# Side-chain recognition between a minibinder and a thiol oxidase

The target was a thiol oxidase from a viral metagenome, possibly a single domain of it.

Target sequence: MVKLNAEIWGPHYWFFLHTVAMNYSMAPTETLRKKYYELIQNFALFMPDVEIANEFLKLLDAYPVTPYLENRQSLIYWVHFIHNKINSKLGKRELSLQESLEAYHANYTPAEREKTLLKMHKKYLFYGTIASLGGLIIYLYKTYET

Starting minibinder: MSKEEEKEILEELQKLWIKYSGRKPGPATMEFLRYFAKELAEKSEKLGRKLTKEEIDKILKGFF

The two are predicted to dock like this:
């Protein structure tokens, strides 16, 4: 079997792991903690490169994930930390936490990034007021055009 | 710029954490906040000025 190029699958595997962290709970139940623990502890089994998988396993031993399952932010931090450790071993530049977050969000369309920013700013534009007027107009035009 | 600025940023991050999460930081959360405070202090040094409380607020809020 032809060896899968880690330069291709690697960024996608990292995107997955970062997304797992971004989706974690602020106040996880014990059951959720155990399921996330199982996912992360078994993640290396699905890596198509034995050397990278073994390096990930070494990092799990050195830096156990269990304390960082405390909440979403601690898990985001742990994934970022592990990612930088592997990047360093591969001769890649380490990212700051802010750079890591920016790189993650760069995978989304401009519209999706704009939507996330509005949510994070807690609708400081009072989305309902402005968007309901604009949305109604757009909705009516779309309905009329069909 | 200094360990003193890093300490000031960490204190602000802890206050904001309680504001946004409603909880005191646990051990792993404190490690995250210390790491982030160091990173922000380095950013402040590169900028040549202190980060404002509003800037720190906006940056931390991005993790929520």
């Amino acid at each position: 079997m032809v060896k899968l190029n880690a330069e291709i699958w690697g960024p996608h595997y990292w995107f997955f792991l970062h997304t797992v962290a971004m989706n974690y709970s602020m106040a996880p139940t014990e059951t959720l903690r155990k399921k996330y623990y199982e996912l992360i502890q078994n993640f290396a089994l699905f890596m198509p490169d034995v050397e990278i998988a073994n390096e990930f396993l070494k990092l799990l031993d050195a830096y156990p994930v269990t304390p960082y399952l405390e909440n979403r932010q601690s898990l985001i931090y742990w994934v970022h930390f592990i990612h930088n450790k592997i990047n360093s071993k591969l001769g890649k530049r380490e990212l700051s936490l802010q750079e890591s977050l920016e790189a993650y969000h760069a995978n989304y369309t401009p519209a999706e990034r704009e939507k996330t920013l509005l949510k994070m700013h807690k609708k400081y534009l009072f989305y309902g007021t402005i968007a309901s007027l604009g949305g109604l107009i757009i909705y009516l035009y779309k309905t009329y055009e069909t | 710029m200094s360990k003193e600025e890093e300490k000031e940023i960490l204190e602000e991050l802890q206050k904001l954490w309680i504001k946004y999460s409603g909880r005191k930081p646990g051990p792993a959360t404190m490690e995250f906040l210390r790491y982030f405070a160091k990173e922000l202090a380095e950013k402040s040094e590169k900028l040549g000025r202190k980060l404002t409380k509003e800037e720190i607020d906006k940056i931390l809020k991005g993790f929520f």

All structures and binding changes described here were predicted by computation, not measured.

## Round 1: p.Tyr35Gln

Tyr35, in binder helix 2, packed against target Tyr77, His80 and Leu97 and hydrogen-bonded to His80. Predicted binding was weaker with glutamine, so the parent sequence was kept. Gln35 retained Tyr77 and Leu97 but lost His80. Binder residues 28, 31 and 36 also lost contacts, suggesting that ring removal loosened the helix in this setting.

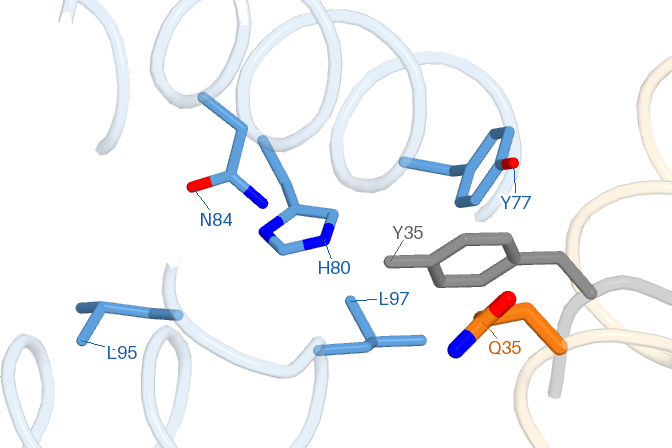
p.Tyr35Gln near target Tyr77, His80 and Leu97, with the old side chain gray, the new one orange and target residues blue. Only one of the repeated predictions is pictured each time, with dashes for its possible hydrogen bonds; a bond that most other predictions lack is treated as absent in the text.

## Round 2: p.Phe64His

The binder's terminal Phe64 lay against target Met26, its backbone hydrogen-bonded to Arg72. Histidine made predicted binding far weaker and was dropped. No reliable pose emerged; a smaller, polar ring probably suited the methionine poorly.

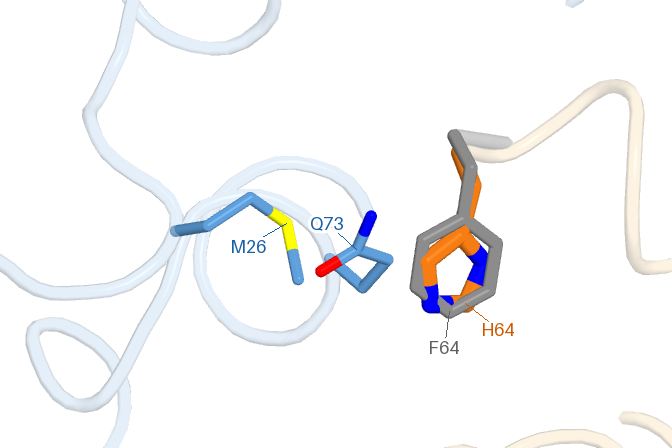
p.Phe64His overlaid on the parent pose, near target Met26 and Gln73.

## Round 3: p.Thr29Asn

Thr29, in binder helix 2, hydrogen-bonded to target Glu70 and Asn71. Predicted binding became much weaker, and the parent sequence stayed. The complex could not be modelled confidently, but asparagine may have failed to reproduce the hydroxyl's short-range bonding geometry.

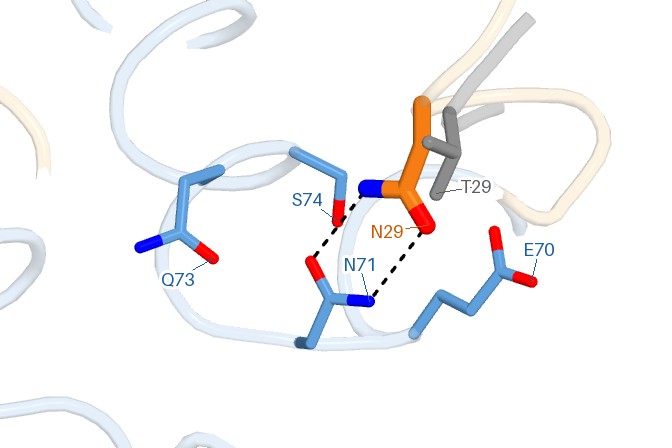
p.Thr29Asn beside target Glu70 and Asn71.

## Round 4: p.Ala28Pro + p.Glu31Gln + p.Phe64Leu

Binder Ala28 touched target Tyr68 and Glu70, Glu31 packed and hydrogen-bonded with Tyr68 and Tyr77, and Phe64 met Met26 and Arg72. The combination was discarded for far weaker predicted binding. Its placement was uncertain, and the effects of a constrained backbone, a lost charge and a lost ring were inseparable.

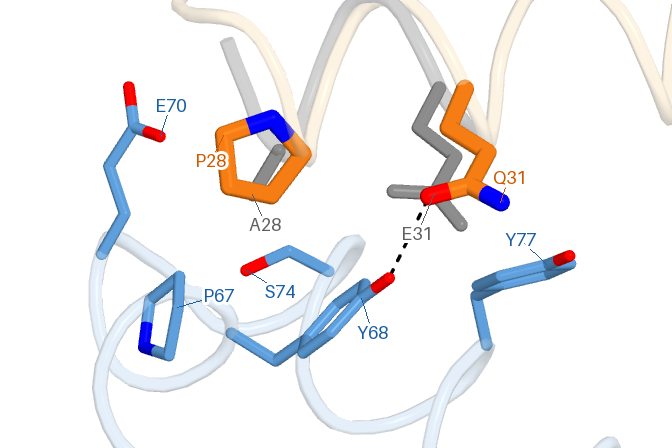
p.Ala28Pro and p.Glu31Gln near target Tyr68, Glu70 and Tyr77.

## Round 5: p.Glu31Lys + p.Glu39Asp + p.Lys58Gln

Binder Glu31 engaged the two target tyrosines, while Glu39 lay against Ser96 and Leu97 and hydrogen-bonded to the backbone of Leu97 and Gln98. Binder Lys58, in helix 3, had no steady partner. Much weaker predicted binding left the parent sequence in place. No dependable pose was found; either charge reversal at 31 or shortening at 39 could have broken hydrogen bonds.

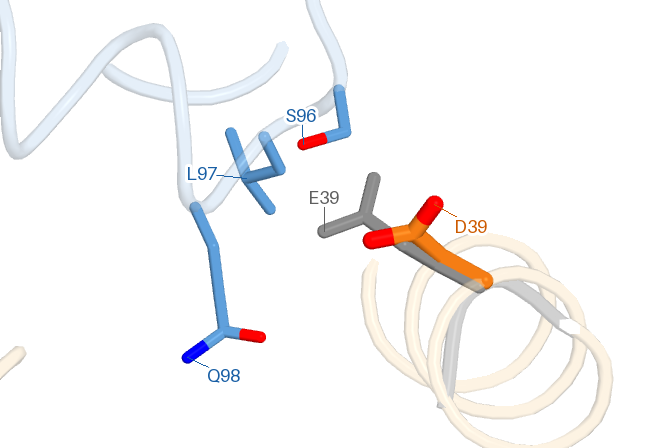
p.Glu39Asp overlaid on the parent pose, near target Ser96, Leu97 and Gln98.

## Round 6: p.Phe32Tyr

Phe32, in binder helix 2, nestled among target Gln73, Tyr77 and Leu97. Tyrosine gave far weaker predicted binding and was rejected. The pose became unreliable, perhaps because this site had neither room nor a partner for the added hydroxyl.

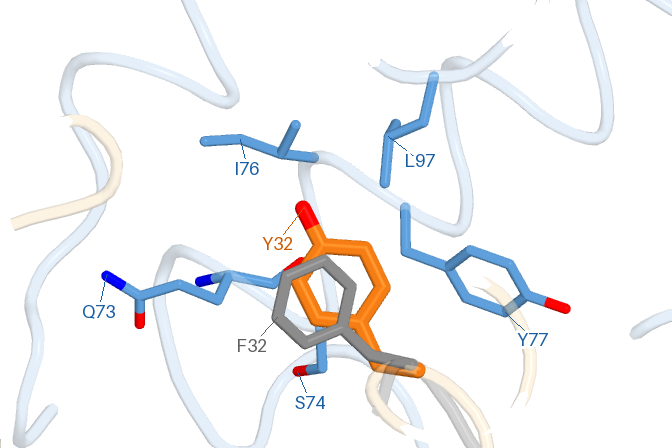
p.Phe32Tyr overlaid on the parent pose, among target Gln73, Tyr77 and Leu97.

## Round 7: p.Leu40Gln

Leu40, in binder helix 2, only grazed target Gln98. Predicted binding was stronger, and the variant became the parent sequence. Gln40 hydrogen-bonded to Gln98, apparently turning a marginal nonpolar contact into a useful pairing of amides.

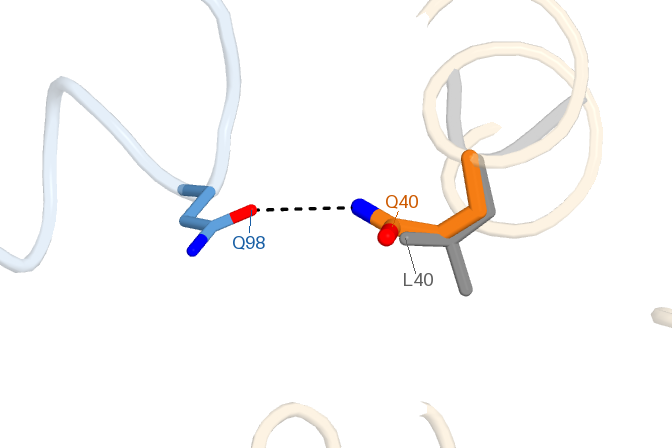
p.Leu40Gln beside target Gln98.

## Round 8: p.Arg23His + p.Ala28Glu

Arg23, in a binder loop, brushed target Ala27, and binder Ala28 sat against Tyr68 and Glu70. The pair made predicted binding much weaker and was abandoned. No trustworthy pose remained. A bulky acid beside target Glu70 was a plausible cause, though not tested alone.

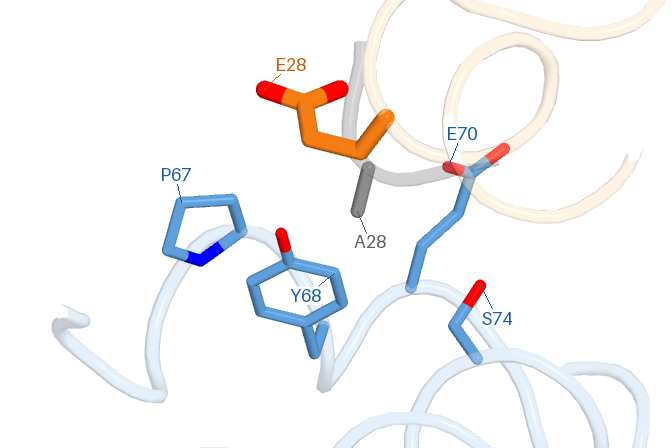
p.Ala28Glu near target Tyr68 and Glu70.

## Round 9: p.Ala28Gly

This substitution removed the binder methyl group lying against target Tyr68 and Glu70. Predicted binding was far weaker, so alanine stayed. The pose shifted, Gly28 made only glancing contacts, and binder Glu31 lost both tyrosine hydrogen bonds. A small side chain probably both seated and stabilized helix 2.

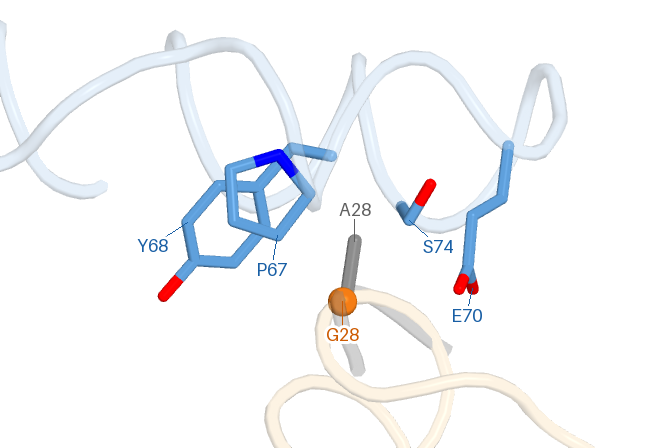
p.Ala28Gly near target Tyr68 and Glu70, with the old binder overlaid on the new pose.

## Round 10: p.Trp17Phe

Trp17, in binder helix 1, packed against target Met26, Asn71 and Gln73. Phenylalanine brought stronger predicted binding and was carried forward. It kept Met26 and Gln73, while the backbones of binder Gly26 and Ala28 gained hydrogen bonds to target Glu70. The smaller ring may have let this stretch settle closer, although binder Tyr35 lost target His80.

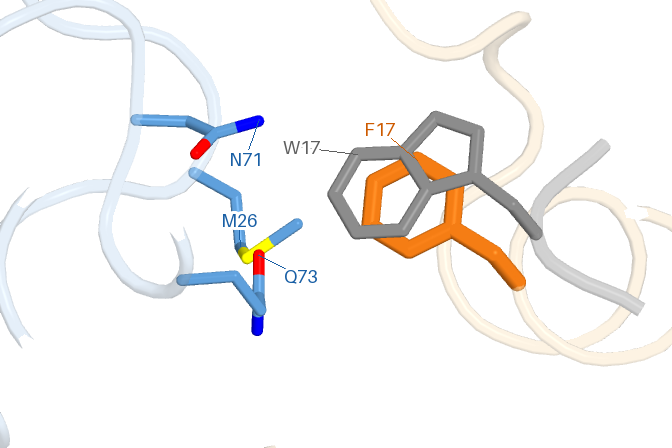
p.Trp17Phe among target Met26, Asn71 and Gln73.

## Round 11: p.Ala28Gly + p.Tyr35Gln + p.Gly62Ala

Binder Ala28 contacted target Tyr68 and Glu70, Tyr35 rested on Tyr77 and Leu97, and Gly62, in helix 3, skimmed Met22, Leu101 and His105. Predicted binding was weaker, and the parent sequence stood. Gln35 kept both partners and Ala62 grazed Leu101. Binder Glu31 again lost its tyrosine hydrogen bonds, hinting at Gly28 without isolating it.

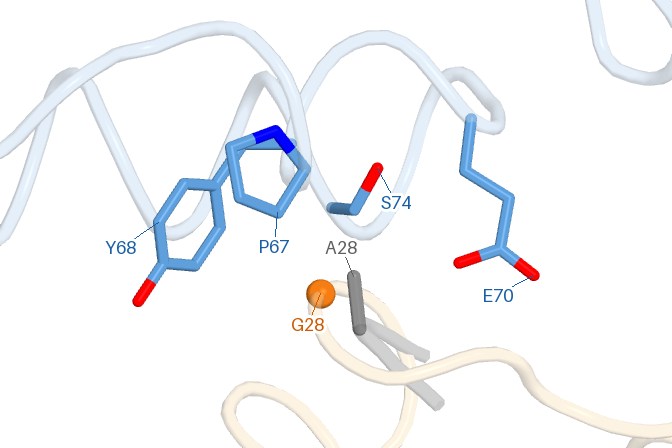
p.Ala28Gly near target Pro67, Tyr68 and Glu70.

## Round 12: p.Arg23Ile + p.Phe32Leu + p.Phe63Trp

Binder Arg23 brushed target Met26 and Ala27, and Phe32 touched Gln73, Tyr77 and Leu97. Phe63, in binder helix 3, packed against target Ile76, Leu97 and Leu101, its backbone bonded to Gln73. With predicted binding much weaker, none was retained. Ile23 made only faint contacts, Leu32 lost Leu97, and Trp63 lost Ile76 and the backbone bond. Together they appeared to fit the hydrophobic patch poorly.

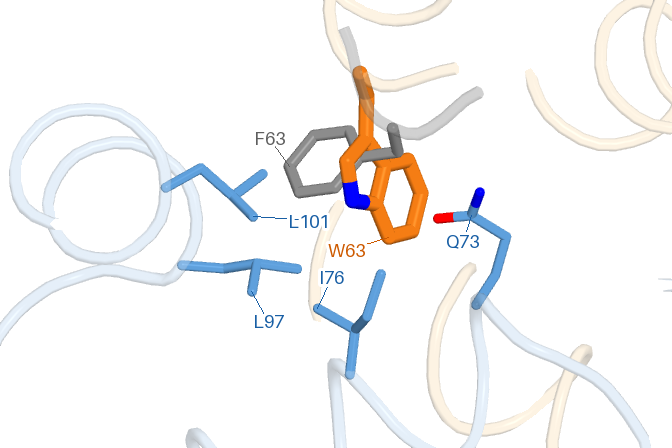
p.Phe63Trp near target Gln73, Ile76, Leu97 and Leu101, with the old binder overlaid on the new pose.

## Round 13: p.Glu31Asp

Binder Glu31 packed against and hydrogen-bonded to target Tyr68 and Tyr77. Shortening it gave far weaker predicted binding, leaving the parent sequence unchanged. Asp31 touched both rings but bonded only to Tyr68. Reduced reach probably cost the second bond, which this background seemed to need.

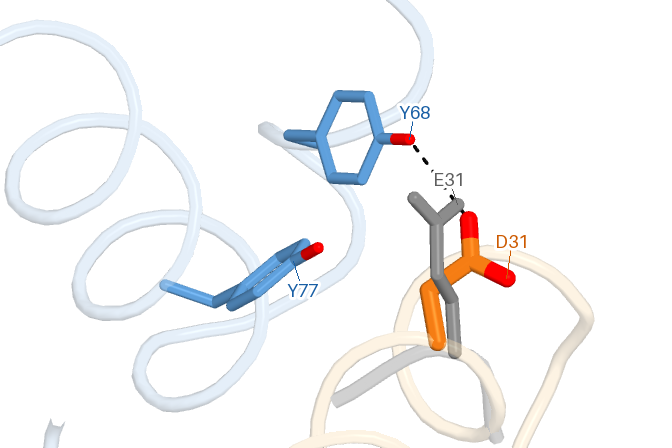
p.Glu31Asp beside target Tyr68 and Tyr77.

## Round 14: p.Arg23Gln + p.Glu31Asp

Binder Arg23 made slight contact with target Met26 and Ala27, while Glu31 bridged the tyrosines. Predicted binding was stronger, and both substitutions entered the parent sequence. Asp31 still bonded only to Tyr68, but Gln23 hydrogen-bonded to the target's Met26 backbone, and binder Tyr35 regained His80. Comparison with round 13 credited the rescue to Gln23, which probably anchored the loop.

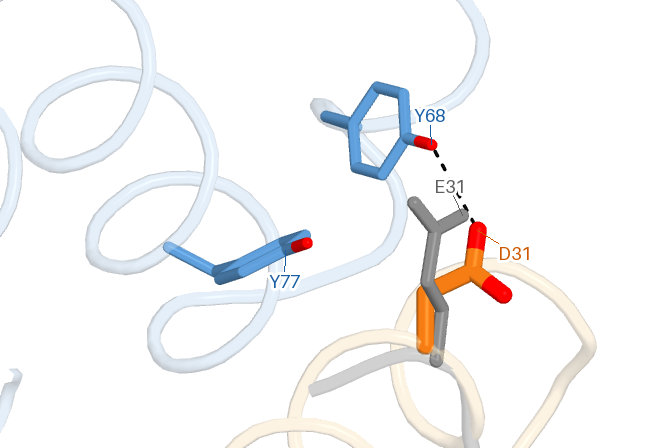
p.Glu31Asp with target Tyr68 and Tyr77.

## Round 15: p.Glu39Met + p.Gly62Phe

Binder Glu39 touched target Ser96 and bonded to the Leu97 backbone, while Gly62 lay near Met22, Leu101 and His105. Predicted binding turned much weaker, and the pair was set aside. The binder could not be placed reliably; losing the carboxylate or crowding position 62 might each have been responsible.

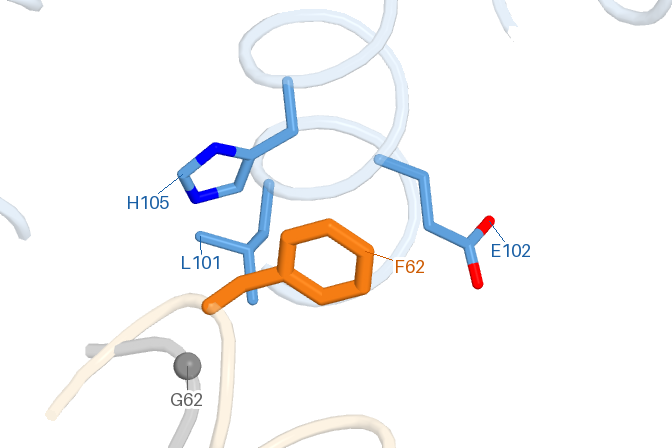
p.Gly62Phe overlaid on the parent pose, near target Leu101, Glu102 and His105.

## Round 16: p.Phe32Met + p.Phe64Leu

Binder Phe32 contacted target Gln73, Tyr77 and Leu97, while Phe64 touched Met26 and Gln73 and bonded to Arg72. Far weaker predicted binding kept the parent sequence in place. Met32 preserved its partners, but Leu64 lost Met26 and Arg72, and binder Asp31 no longer packed against the tyrosines. Hydrophobicity alone seemed insufficient to replace both rings.

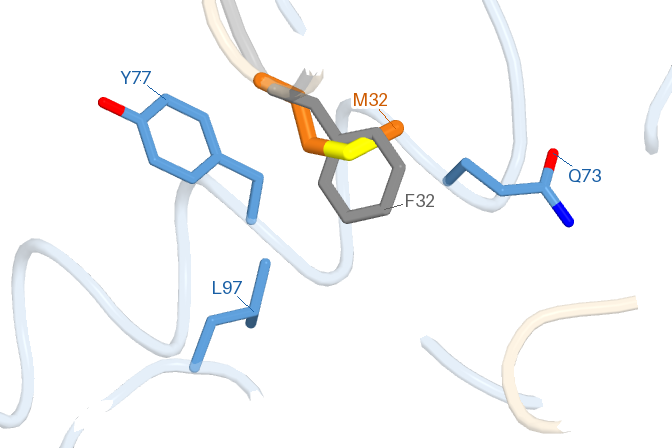
p.Phe32Met among target Gln73, Tyr77 and Leu97, with the old binder overlaid on the new pose.

## Round 17: p.Glu4Gln + p.Tyr35Gln + p.Phe36Leu

Glu4, in binder helix 1, had no steady target contact. In helix 2, Tyr35 engaged target Tyr77, His80 and Leu97, and Phe36 touched Leu97. Predicted binding was stronger, and all three were adopted. Gln4 remained uninvolved, Gln35 lost His80 and Leu36 kept Leu97. These contacts did not explain the gain, but round 1 suggested that Gln35 depended on its sequence context.

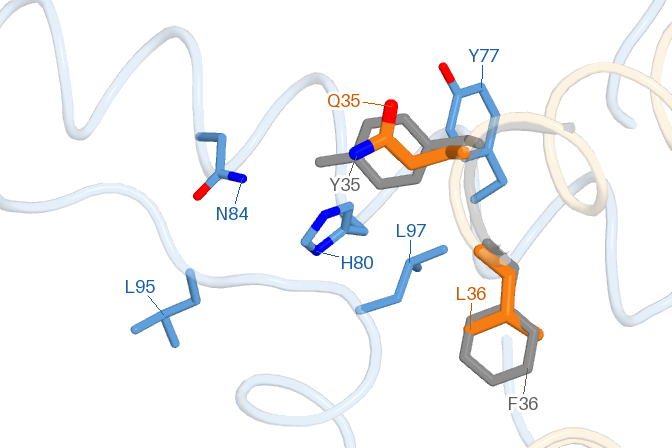
p.Tyr35Gln and p.Phe36Leu near target Tyr77, His80 and Leu97.

## Round 18: p.Ala28Ser + p.Ile59Val

Binder Ala28 rested against target Tyr68 and Glu70, and Ile59, in helix 3, against Gln98. Predicted binding was essentially unchanged, so the parent sequence was retained. Ser28 hydrogen-bonded to Glu70 and the Pro67 backbone, and Val59 still reached Gln98. The new bonds may only have repaid the cost of desolvating a hydroxyl, or the substitutions may have offset each other.

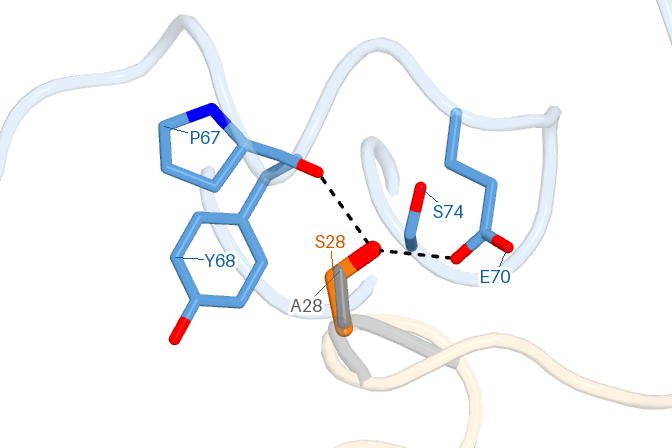
p.Ala28Ser near target Pro67, Tyr68 and Glu70.

## The final design and the target's preferences

The round 17 variant was the best overall, with a confidently modelled interface and far stronger predicted binding than the start. It carried p.Glu4Gln + p.Trp17Phe + p.Arg23Gln + p.Glu31Asp + p.Tyr35Gln + p.Phe36Leu + p.Leu40Gln.

Final minibinder: MSKQEEKEILEELQKLFIKYSGQKPGPATMDFLRQLAKEQAEKSEKLGRKLTKEEIDKILKGFF

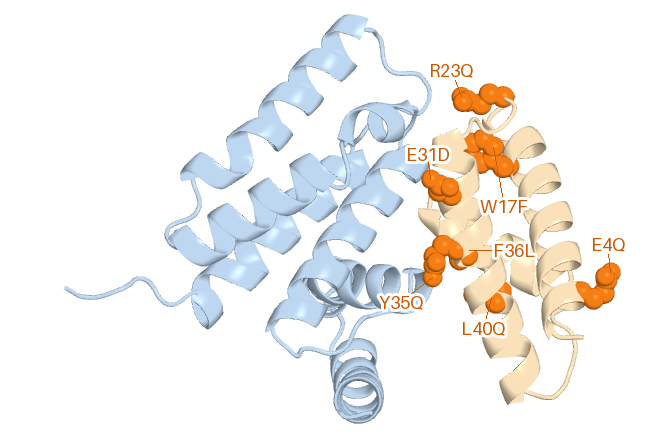
The final complex, with the target pale blue, the binder pale orange and side chains differing from the start as orange spheres.

The predictions favored phenylalanine at binder positions 17 and 64, against target Met26 and Gln73, and at 32 and 63, around target Leu97. Even the small additions or polarity changes of Tyr32 and His64 were poorly tolerated. Binder positions 35 and 36 could do without rings in the final combination.

Around these nonpolar contacts, the predictions favored well-placed hydrogen bonds: binder Gln23 to the target's Met26 backbone, Thr29 to Glu70 and Asn71, Glu39 to the Leu97 backbone, and Gln40 to Gln98. Binder position 31 suited an acid facing target Tyr68 and Tyr77, with aspartate succeeding only alongside Gln23. Position 28 suited a small side chain, alanine or possibly serine. Gly28 and Asn29 were substitutions to avoid, while Pro28, Glu28 and Phe62 remained suspect, having been tried only in combinations with much weaker predicted binding.